# Designing a nanobody against an Xre/MbcA/ParS-like antitoxin

The target is the antitoxin Xre/MbcA/ParS-like toxin-binding domain-containing protein from Gammaproteobacteria.

Target sequence: MSDDKQQQALTDITRAVMNLLENWKLDNSTMHEILAMPKEVRPRNFAHFRAGKAVFPNDPNVLRRSQYLLRIADALRTAYPMNPKMSGRWIHQPQRRFGGRTPISMILDQGETGLVTVLSELDCTFAWDCTGSRAVSAAK

Starting nanobody, numbered sequentially: EVQLVESGGGLVQAGGSLGLSCSASGLRFIMTFMGWYRQAPGKQREFVARISLLGKTNYADTVKGRFTISRDNAKNTVYLQMNSLKPEDTAVYYCSSESLLEPDYWGQGTLVTVSS

Structure prediction before any mutation:
Amino acid sequence: MSDDKQQQALTDITRAVMNLLENWKLDNSTMHEILAMPKEVRPRNFAHFRAGKAVFPNDPNVLRRSQYLLRIADALRTAYPMNPKMSGRWIHQPQRRFGGRTPISMILDQGETGLVTVLSELDCTFAWDCTGSRAVSAAK
Amino acid sequence: EVQLVESGGGLVQAGGSLGLSCSASGLRFIMTFMGWYRQAPGKQREFVARISLLGKTNYADTVKGRFTISRDNAKNTVYLQMNSLKPEDTAVYYCSSESLLEPDYWGQGTLVTVSS
Repeated sequence: MSDDKQQQALTDITRAVMNLLENWKLDNSTMHEILAMPKEVRPRNFAHFRAGKAVFPNDPNVLRRSQYLLRIADALRTAYPMNPKMSGRWIHQPQRRFGGRTPISMILDQGETGLVTVLSELDCTFAWDCTGSRAVSAAK
Repeated sequence: EVQLVESGGGLVQAGGSLGLSCSASGLRFIMTFMGWYRQAPGKQREFVARISLLGKTNYADTVKGRFTISRDNAKNTVYLQMNSLKPEDTAVYYCSSESLLEPDYWGQGTLVTVSS
């Protein structure tokens, strides 16, 4: 990928993920942890990401975390197409399938594994409900 | 497995219009650039159009003003609307995806023939 395409990809990813994490009402320190930001990135740098004045580092861990976060958001949007606020509420609500833990606490405690677990439960749960299974049918 | 499947190719008279689409499966559009390239017989594959994750577009000079790329992330589909077609636009058109996290993927191509 050329440097220009790489920079545009990082710009788009940064804006999309920042919009998501803002909608989830997370503070900068929590965003830093969830994204596995390298120590060189400080929580105060998030003001620059938010304003479009800087992009996320081209770091594989940050990019994988970003991808899982956006996939989780997409799954929630698919499941609740008429309720855009449900993404922000769901991520903070205790869930029986997580033993009474919130999805956000799973992500904070387990990092990337937590992201995968949350995404897998969303894919499985909504697939069932909708074909039931309208979420799976829509995805296919 | 990732598949990109182009459709909408065919024969059209010069000055006409044609719409191409590219359906993606096994790939989430969320983190990808989507693009169109073309290859005329005996020539190198050339860039036609690209659309970023958030919808920023770029075009080759030879198609600017005539072609429009768009994407529908809910349908995992990218489109190329081709207007004012010329015989020089005759080629196999390929859909592509590029991302920072995954290999580049290519469709099998769809033939567009513009007759004079």

Nothing here comes from an assay: every structure and every effect on binding is a prediction.

## Step 1: Phe33Arg/Glu102Thr

Problem: How does the starting nanobody respond to Phe33Arg/Glu102Thr, in binding loops CDR1 and CDR3?

Solution: Predicted binding is reduced, so the parent sequence stays. Phe33 rests against the target's Gln8 and Ala9, while Glu102 only grazes its Gln67. The variant has no reliable pose, but arginine may be a poor substitute for a nonpolar ring.

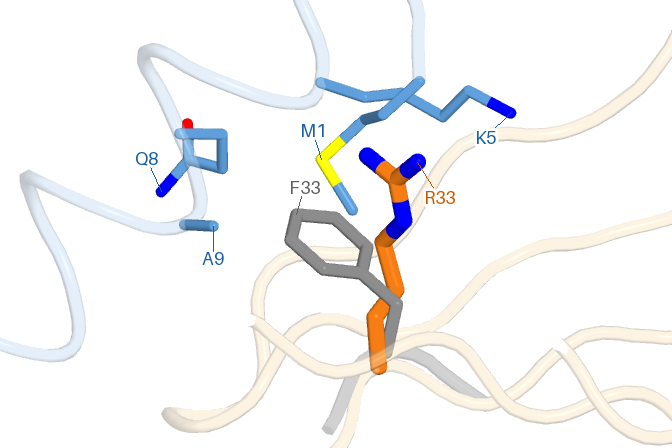
Phe33Arg overlaid on the parent pose near target Met1, Lys5, Gln8 and Ala9, with the old side chain gray, the new orange and the target blue. Only one of the repeated predictions is pictured each time, with dashes for its possible hydrogen bonds; some don't hold up in repeat predictions, and the text doesn't count them.

## Step 2: Thr32Ser/Arg50Thr

Problem: What follows from Thr32Ser in CDR1 with Arg50Thr in CDR2?

Solution: Predicted binding is greatly improved, and this becomes the parent sequence. Arg50 sits against the target's Lys5, crowding two positive charges together, whereas neutral Thr50 just brushes it. The binder's Phe33 also gains contact with target Met1. Position 32 makes no steady contact either way, so relief of repulsion is plausible, though neither replacement is tested alone.

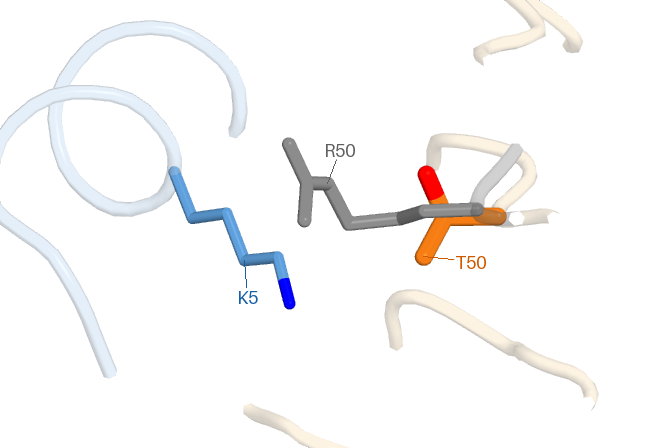
Arg50Thr beside target Lys5.

## Step 3: Phe33Ile/Leu101Asn

Problem: What does Phe33Ile do alongside Leu101Asn in CDR3?

Solution: The calculation disfavors the pair. Phe33 covers the target's Met1, Lys5, Gln8 and Ala9, but isoleucine only skims the first two. Position 101 trades packing on target Leu63 for a hydrogen bond to Asn58, apparently too little compensation.

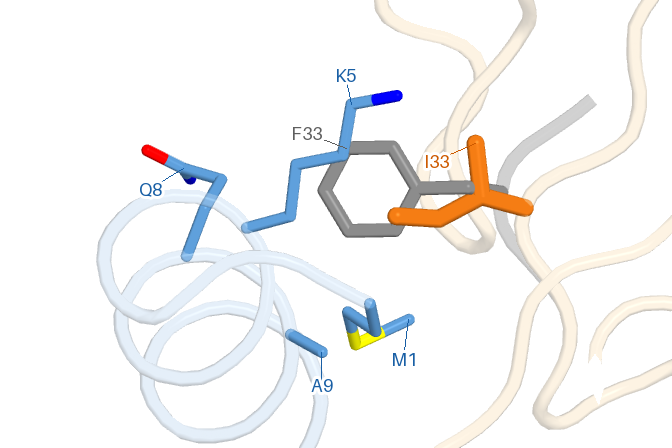
Phe33Ile with target Met1, Lys5, Gln8 and Ala9.

## Step 4: Ser52Trp/Leu54Phe

Problem: How does CDR2 respond to two aromatics, Ser52Trp/Leu54Phe?

Solution: Predicted binding is sharply reduced. In the parent, Ser52 and the Leu54 backbone hydrogen-bond to the target's Asp12, and Leu54 lies against its Arg15. Tryptophan removes the serine hydroxyl and the rings may crowd this spot, though the variant's placement is uncertain.

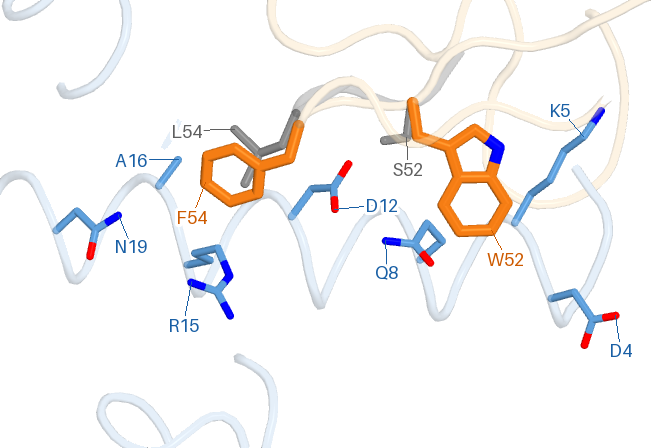
Ser52Trp/Leu54Phe overlaid on the parent pose near target Gln8, Asp12 and Arg15.

## Step 5: Arg28Leu/Leu100Arg

Problem: What happens with Arg28Leu in CDR1 and Leu100Arg in CDR3?

Solution: This variant is strongly disfavored by the calculation. Arg28 leans on the target's Gln67, and Leu100 nestles among its Met1, Gln6, Ala9, Leu10 and Leu63. No dependable pose emerges, but a charge probably suits that largely nonpolar patch badly.

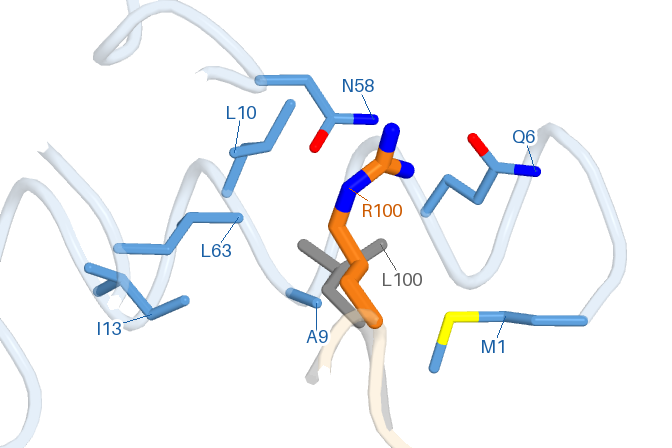
Leu100Arg overlaid on the parent pose near target Ala9, Leu10 and Leu63.

## Step 6: Arg28Glu/Leu100Trp

Problem: How do the same positions fare as Arg28Glu/Leu100Trp?

Solution: Predicted binding is greatly reduced. Glu28 forms a salt bridge with the target's Arg71, and Trp100 keeps leucine's partners while adding target Asn58. The binder's Leu101 loses target Leu63, perhaps displaced by the ring, but the contacts hardly explain so large a drop.

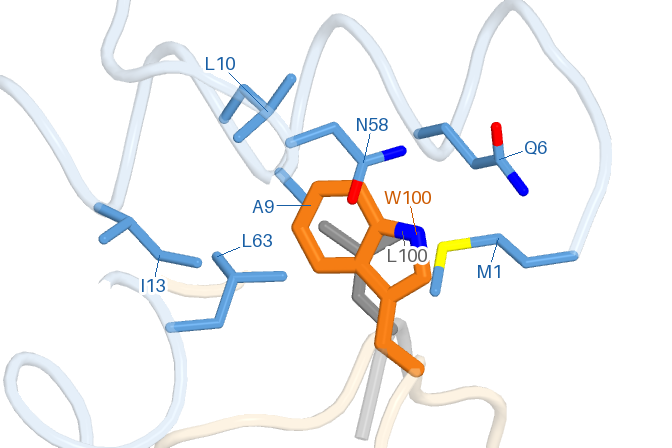
Leu100Trp with target Ala9, Leu10, Asn58 and Leu63.

## Step 7: Met31Pro/Leu54Lys

Problem: What comes of Met31Pro in CDR1 with Leu54Lys in CDR2?

Solution: The calculation heavily disfavors them, and the variant cannot be placed reliably. In the parent, Met31 touches the target's Ile13 and Gln67, and Leu54 its Asp12 and Arg15. Lysine might be repelled by that arginine.

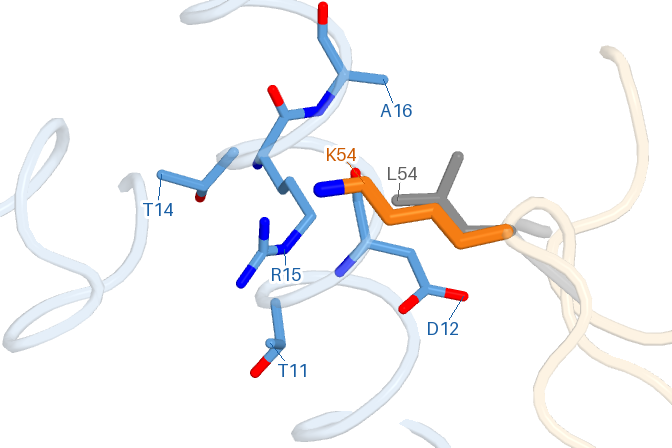
Leu54Lys overlaid on the parent pose near target Asp12 and Arg15.

## Step 8: Leu54Phe/Leu100Gly

Problem: What if two leucines change, through Leu54Phe/Leu100Gly?

Solution: Predicted binding is reduced by a wide margin, with no trustworthy pose. Glycine has no side chain to cover the target's Ala9, Leu10 and Leu63, and phenylalanine may fit awkwardly beside its Asp12 and Arg15.

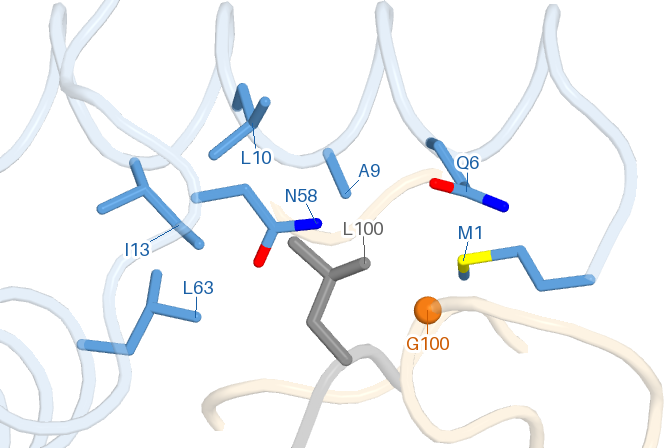
Leu100Gly overlaid on the parent pose near target Ala9, Leu10 and Leu63.

## Step 9: Ile30Trp/Thr50Asn

Problem: How does Ile30Trp in CDR1 fare with Thr50Asn?

Solution: Predicted binding is much reduced. Ile30 fits against the target's Leu70 and Arg71, while tryptophan contacts its Asp74 instead. Asn50 grazes target Lys5 as threonine does, making the lost packing at position 30 the likelier cause.

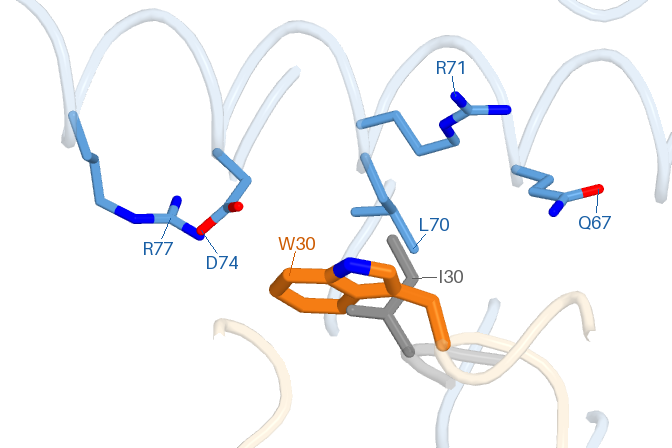
Ile30Trp with target Leu70, Arg71 and Asp74.

## Step 10: Phe33Leu/Glu98Ser

Problem: What is the effect of Phe33Leu with Glu98Ser in CDR3?

Solution: The pair is strongly disfavored by the calculation. Both original residues contact the target's Lys5, Glu98 through a salt bridge. The new pose is uncertain, but serine lacks the charge and leucine the broad, flat face.

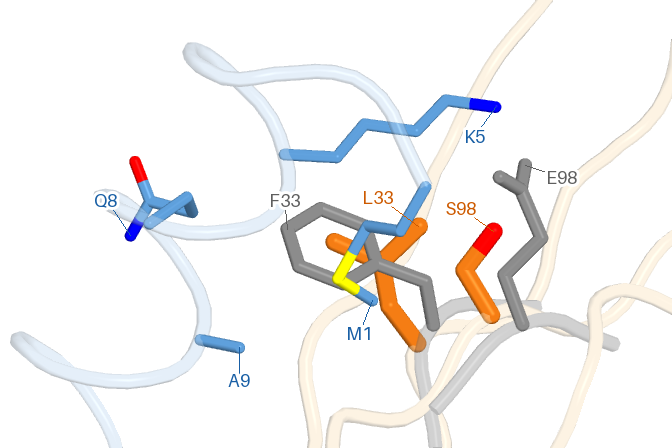
Phe33Leu/Glu98Ser with target Met1, Lys5, Gln8 and Ala9.

## Step 11: Met31His/Leu54Glu

Problem: Where does Met31His/Leu54Glu leave the design?

Solution: Predicted binding is reduced. His31 gives up methionine's contacts with the target's Ile13 and Gln67, although the binder's Arg28 gains hydrogen bonds. Glu54 keeps the backbone bond to target Asp12 but loses Arg15, and its charge may sit uneasily beside the aspartate.

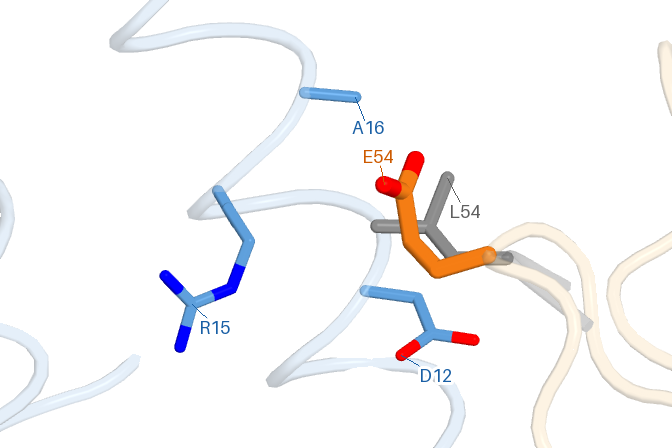
Leu54Glu with target Asp12, Arg15 and Ala16.

## Step 12: Met31Pro/Lys56Ser

Problem: What happens when Met31Pro accompanies Lys56Ser in CDR2?

Solution: Predicted binding is improved, and both replacements join the parent sequence. Neither new residue holds a steady contact, so methionine's packing and lysine's hydrogen bond to target Gln8 disappear. Instead, the binder's Arg28 hydrogen-bonds to target Tyr68 and Arg71, and its Phe29 meets target Arg64.

Proline may help CDR1 settle, but similar Arg28 bonds appear in step 11, so they are insufficient alone. The contrast with step 7 suggests that Leu54Lys is the liability there.

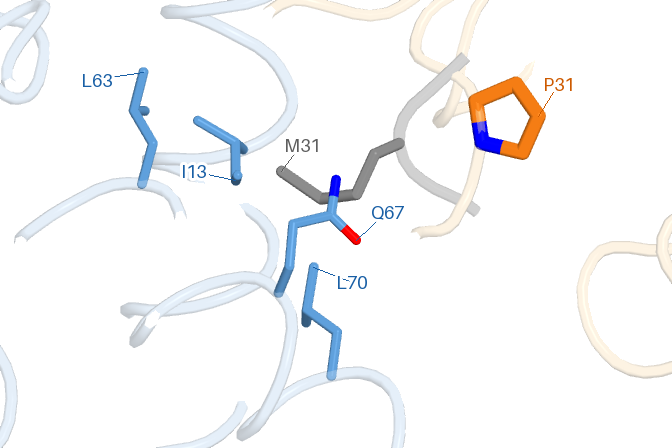
Met31Pro with target Ile13, Leu63, Gln67 and Leu70.

## Step 13: Phe33Leu/Ser52Thr

Problem: How do the conservative replacements Phe33Leu/Ser52Thr perform?

Solution: The calculation strongly disfavors them. Leu33 retains the target's Lys5 but loses Met1 and Gln8. Thr52 drops serine's hydrogen bond to target Asp12, and the backbone bonds from binder Leu53 and Leu54 vanish too. One extra methyl group may be enough to disturb this network.

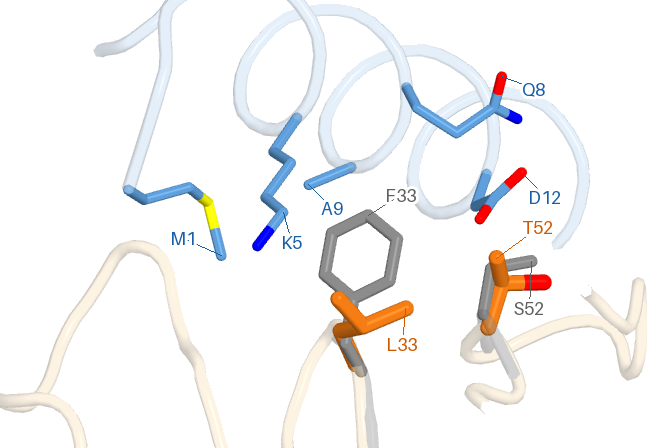
Phe33Leu/Ser52Thr with target Met1, Lys5, Gln8 and Asp12.

## Step 14: Gly26Asn/Thr50Asp

Problem: What does Gly26Asn in CDR1 do with Thr50Asp?

Solution: Predicted binding is essentially unchanged, and the parent sequence is kept. Asn26 meets the target's Asp129 more fully than glycine does, and Asp50 forms a salt bridge with its Lys5. The binder's Glu98 loses packing against that lysine, possibly offsetting the gains.

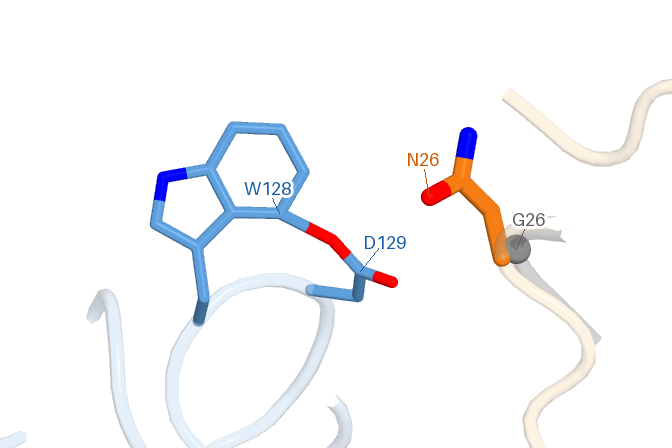
Gly26Asn beside target Trp128 and Asp129.

## Step 15: Glu98Leu/Leu100Ser

Problem: How does CDR3 respond to Glu98Leu/Leu100Ser?

Solution: Predicted binding is severely reduced, and no pose is reliable. Leucine cannot form glutamate's salt bridge with the target's Lys5, while small, polar serine seems ill suited to its Ala9, Leu10 and Leu63.

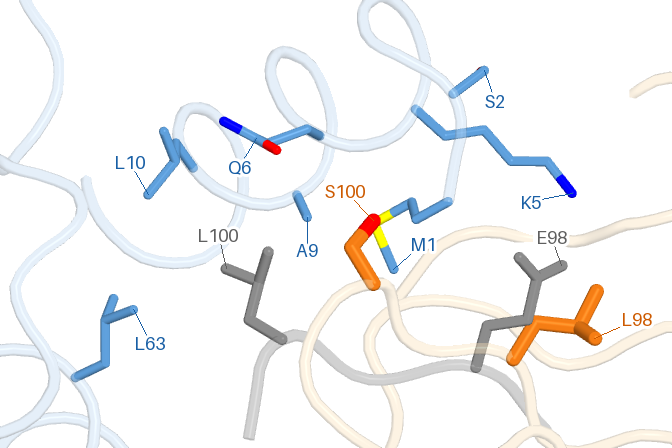
Glu98Leu/Leu100Ser overlaid on the parent pose near target Lys5, Ala9, Leu10 and Leu63.

## Step 16: Ile30His/Leu53Ser

Problem: What follows from Ile30His in CDR1 with Leu53Ser in CDR2?

Solution: This combination is heavily disfavored by the calculation. The nanobody shifts, His30 loses isoleucine's packing on the target's Leu70 and Arg71, and all three CDR2 hydrogen bonds to target Asp12 disappear. The original nonpolar side chains may hold these loops in position.

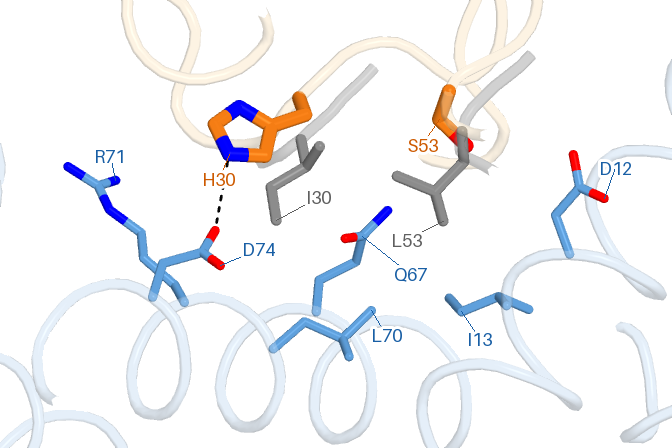
Ile30His/Leu53Ser with target Asp12, Gln67, Leu70 and Arg71.

## Step 17: Ile30Pro/Glu98Asp

Problem: What is the result of Ile30Pro/Glu98Asp?

Solution: Predicted binding is reduced. Pro30 loses both isoleucine's backbone hydrogen bond to the target's Gln67 and its packing on Leu70 and Arg71. The shorter Asp98 keeps the salt bridge to target Lys5 but no longer lies against it. Binder Leu53 also releases target Asp12.

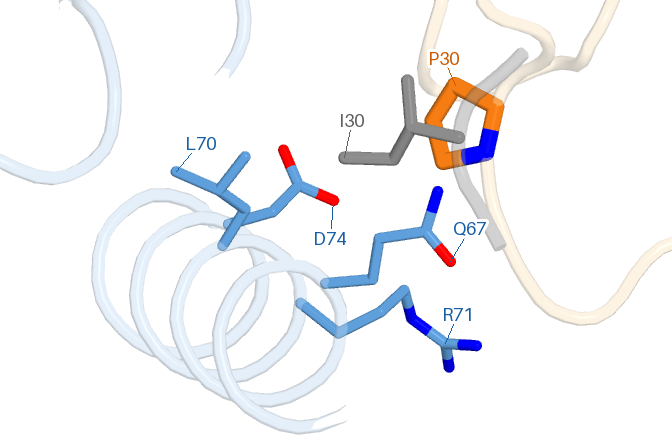
Ile30Pro with target Gln67, Leu70, Arg71 and Asp74.

## What this target wants from a binder

The best design comes from step 12 and carries Met31Pro/Thr32Ser/Arg50Thr/Lys56Ser. It has a confidently modelled interface, and its predicted binding is greatly improved over the start.

Final sequence: EVQLVESGGGLVQAGGSLGLSCSASGLRFIPSFMGWYRQAPGKQREFVATISLLGSTNYADTVKGRFTISRDNAKNTVYLQMNSLKPEDTAVYYCSSESLLEPDYWGQGTLVTVSS

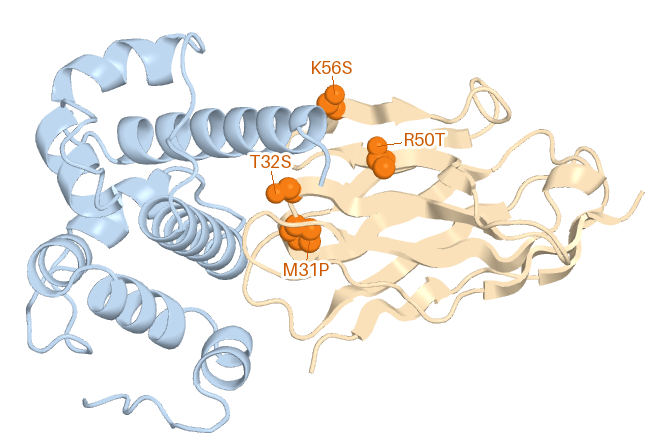
The final complex, with the target pale blue, the binder pale orange and the side chains that differ from the start as orange spheres.

Because replacements come in pairs, preferences at single positions are inferences. The predictions favor three kinds of fit.

The first is nonpolar packing of the right shape. The binder's Ile30 sits on target Leu70 and Arg71, its aromatic Phe33 on target Met1, Lys5 and Gln8, and its Leu100 on target Ala9, Leu10 and Leu63, with binder Leu101 alongside. Every variant altering these residues is disfavored, including those with larger side chains.

The second is precise hydrogen bonding. Target Asp12 is held by the binder's small Ser52 and the backbones of Leu53 and Leu54, where added bulk or polar substitutes for the leucines are best avoided. In CDR1, Arg28 bonds to target Tyr68 and Arg71, with binder Phe29 packing nearby and proline accepted at position 31.

The third is compatible charge around target Lys5. The predictions favor glutamate at binder position 98 and threonine or aspartate at 50, and argue against placing arginine beside that lysine.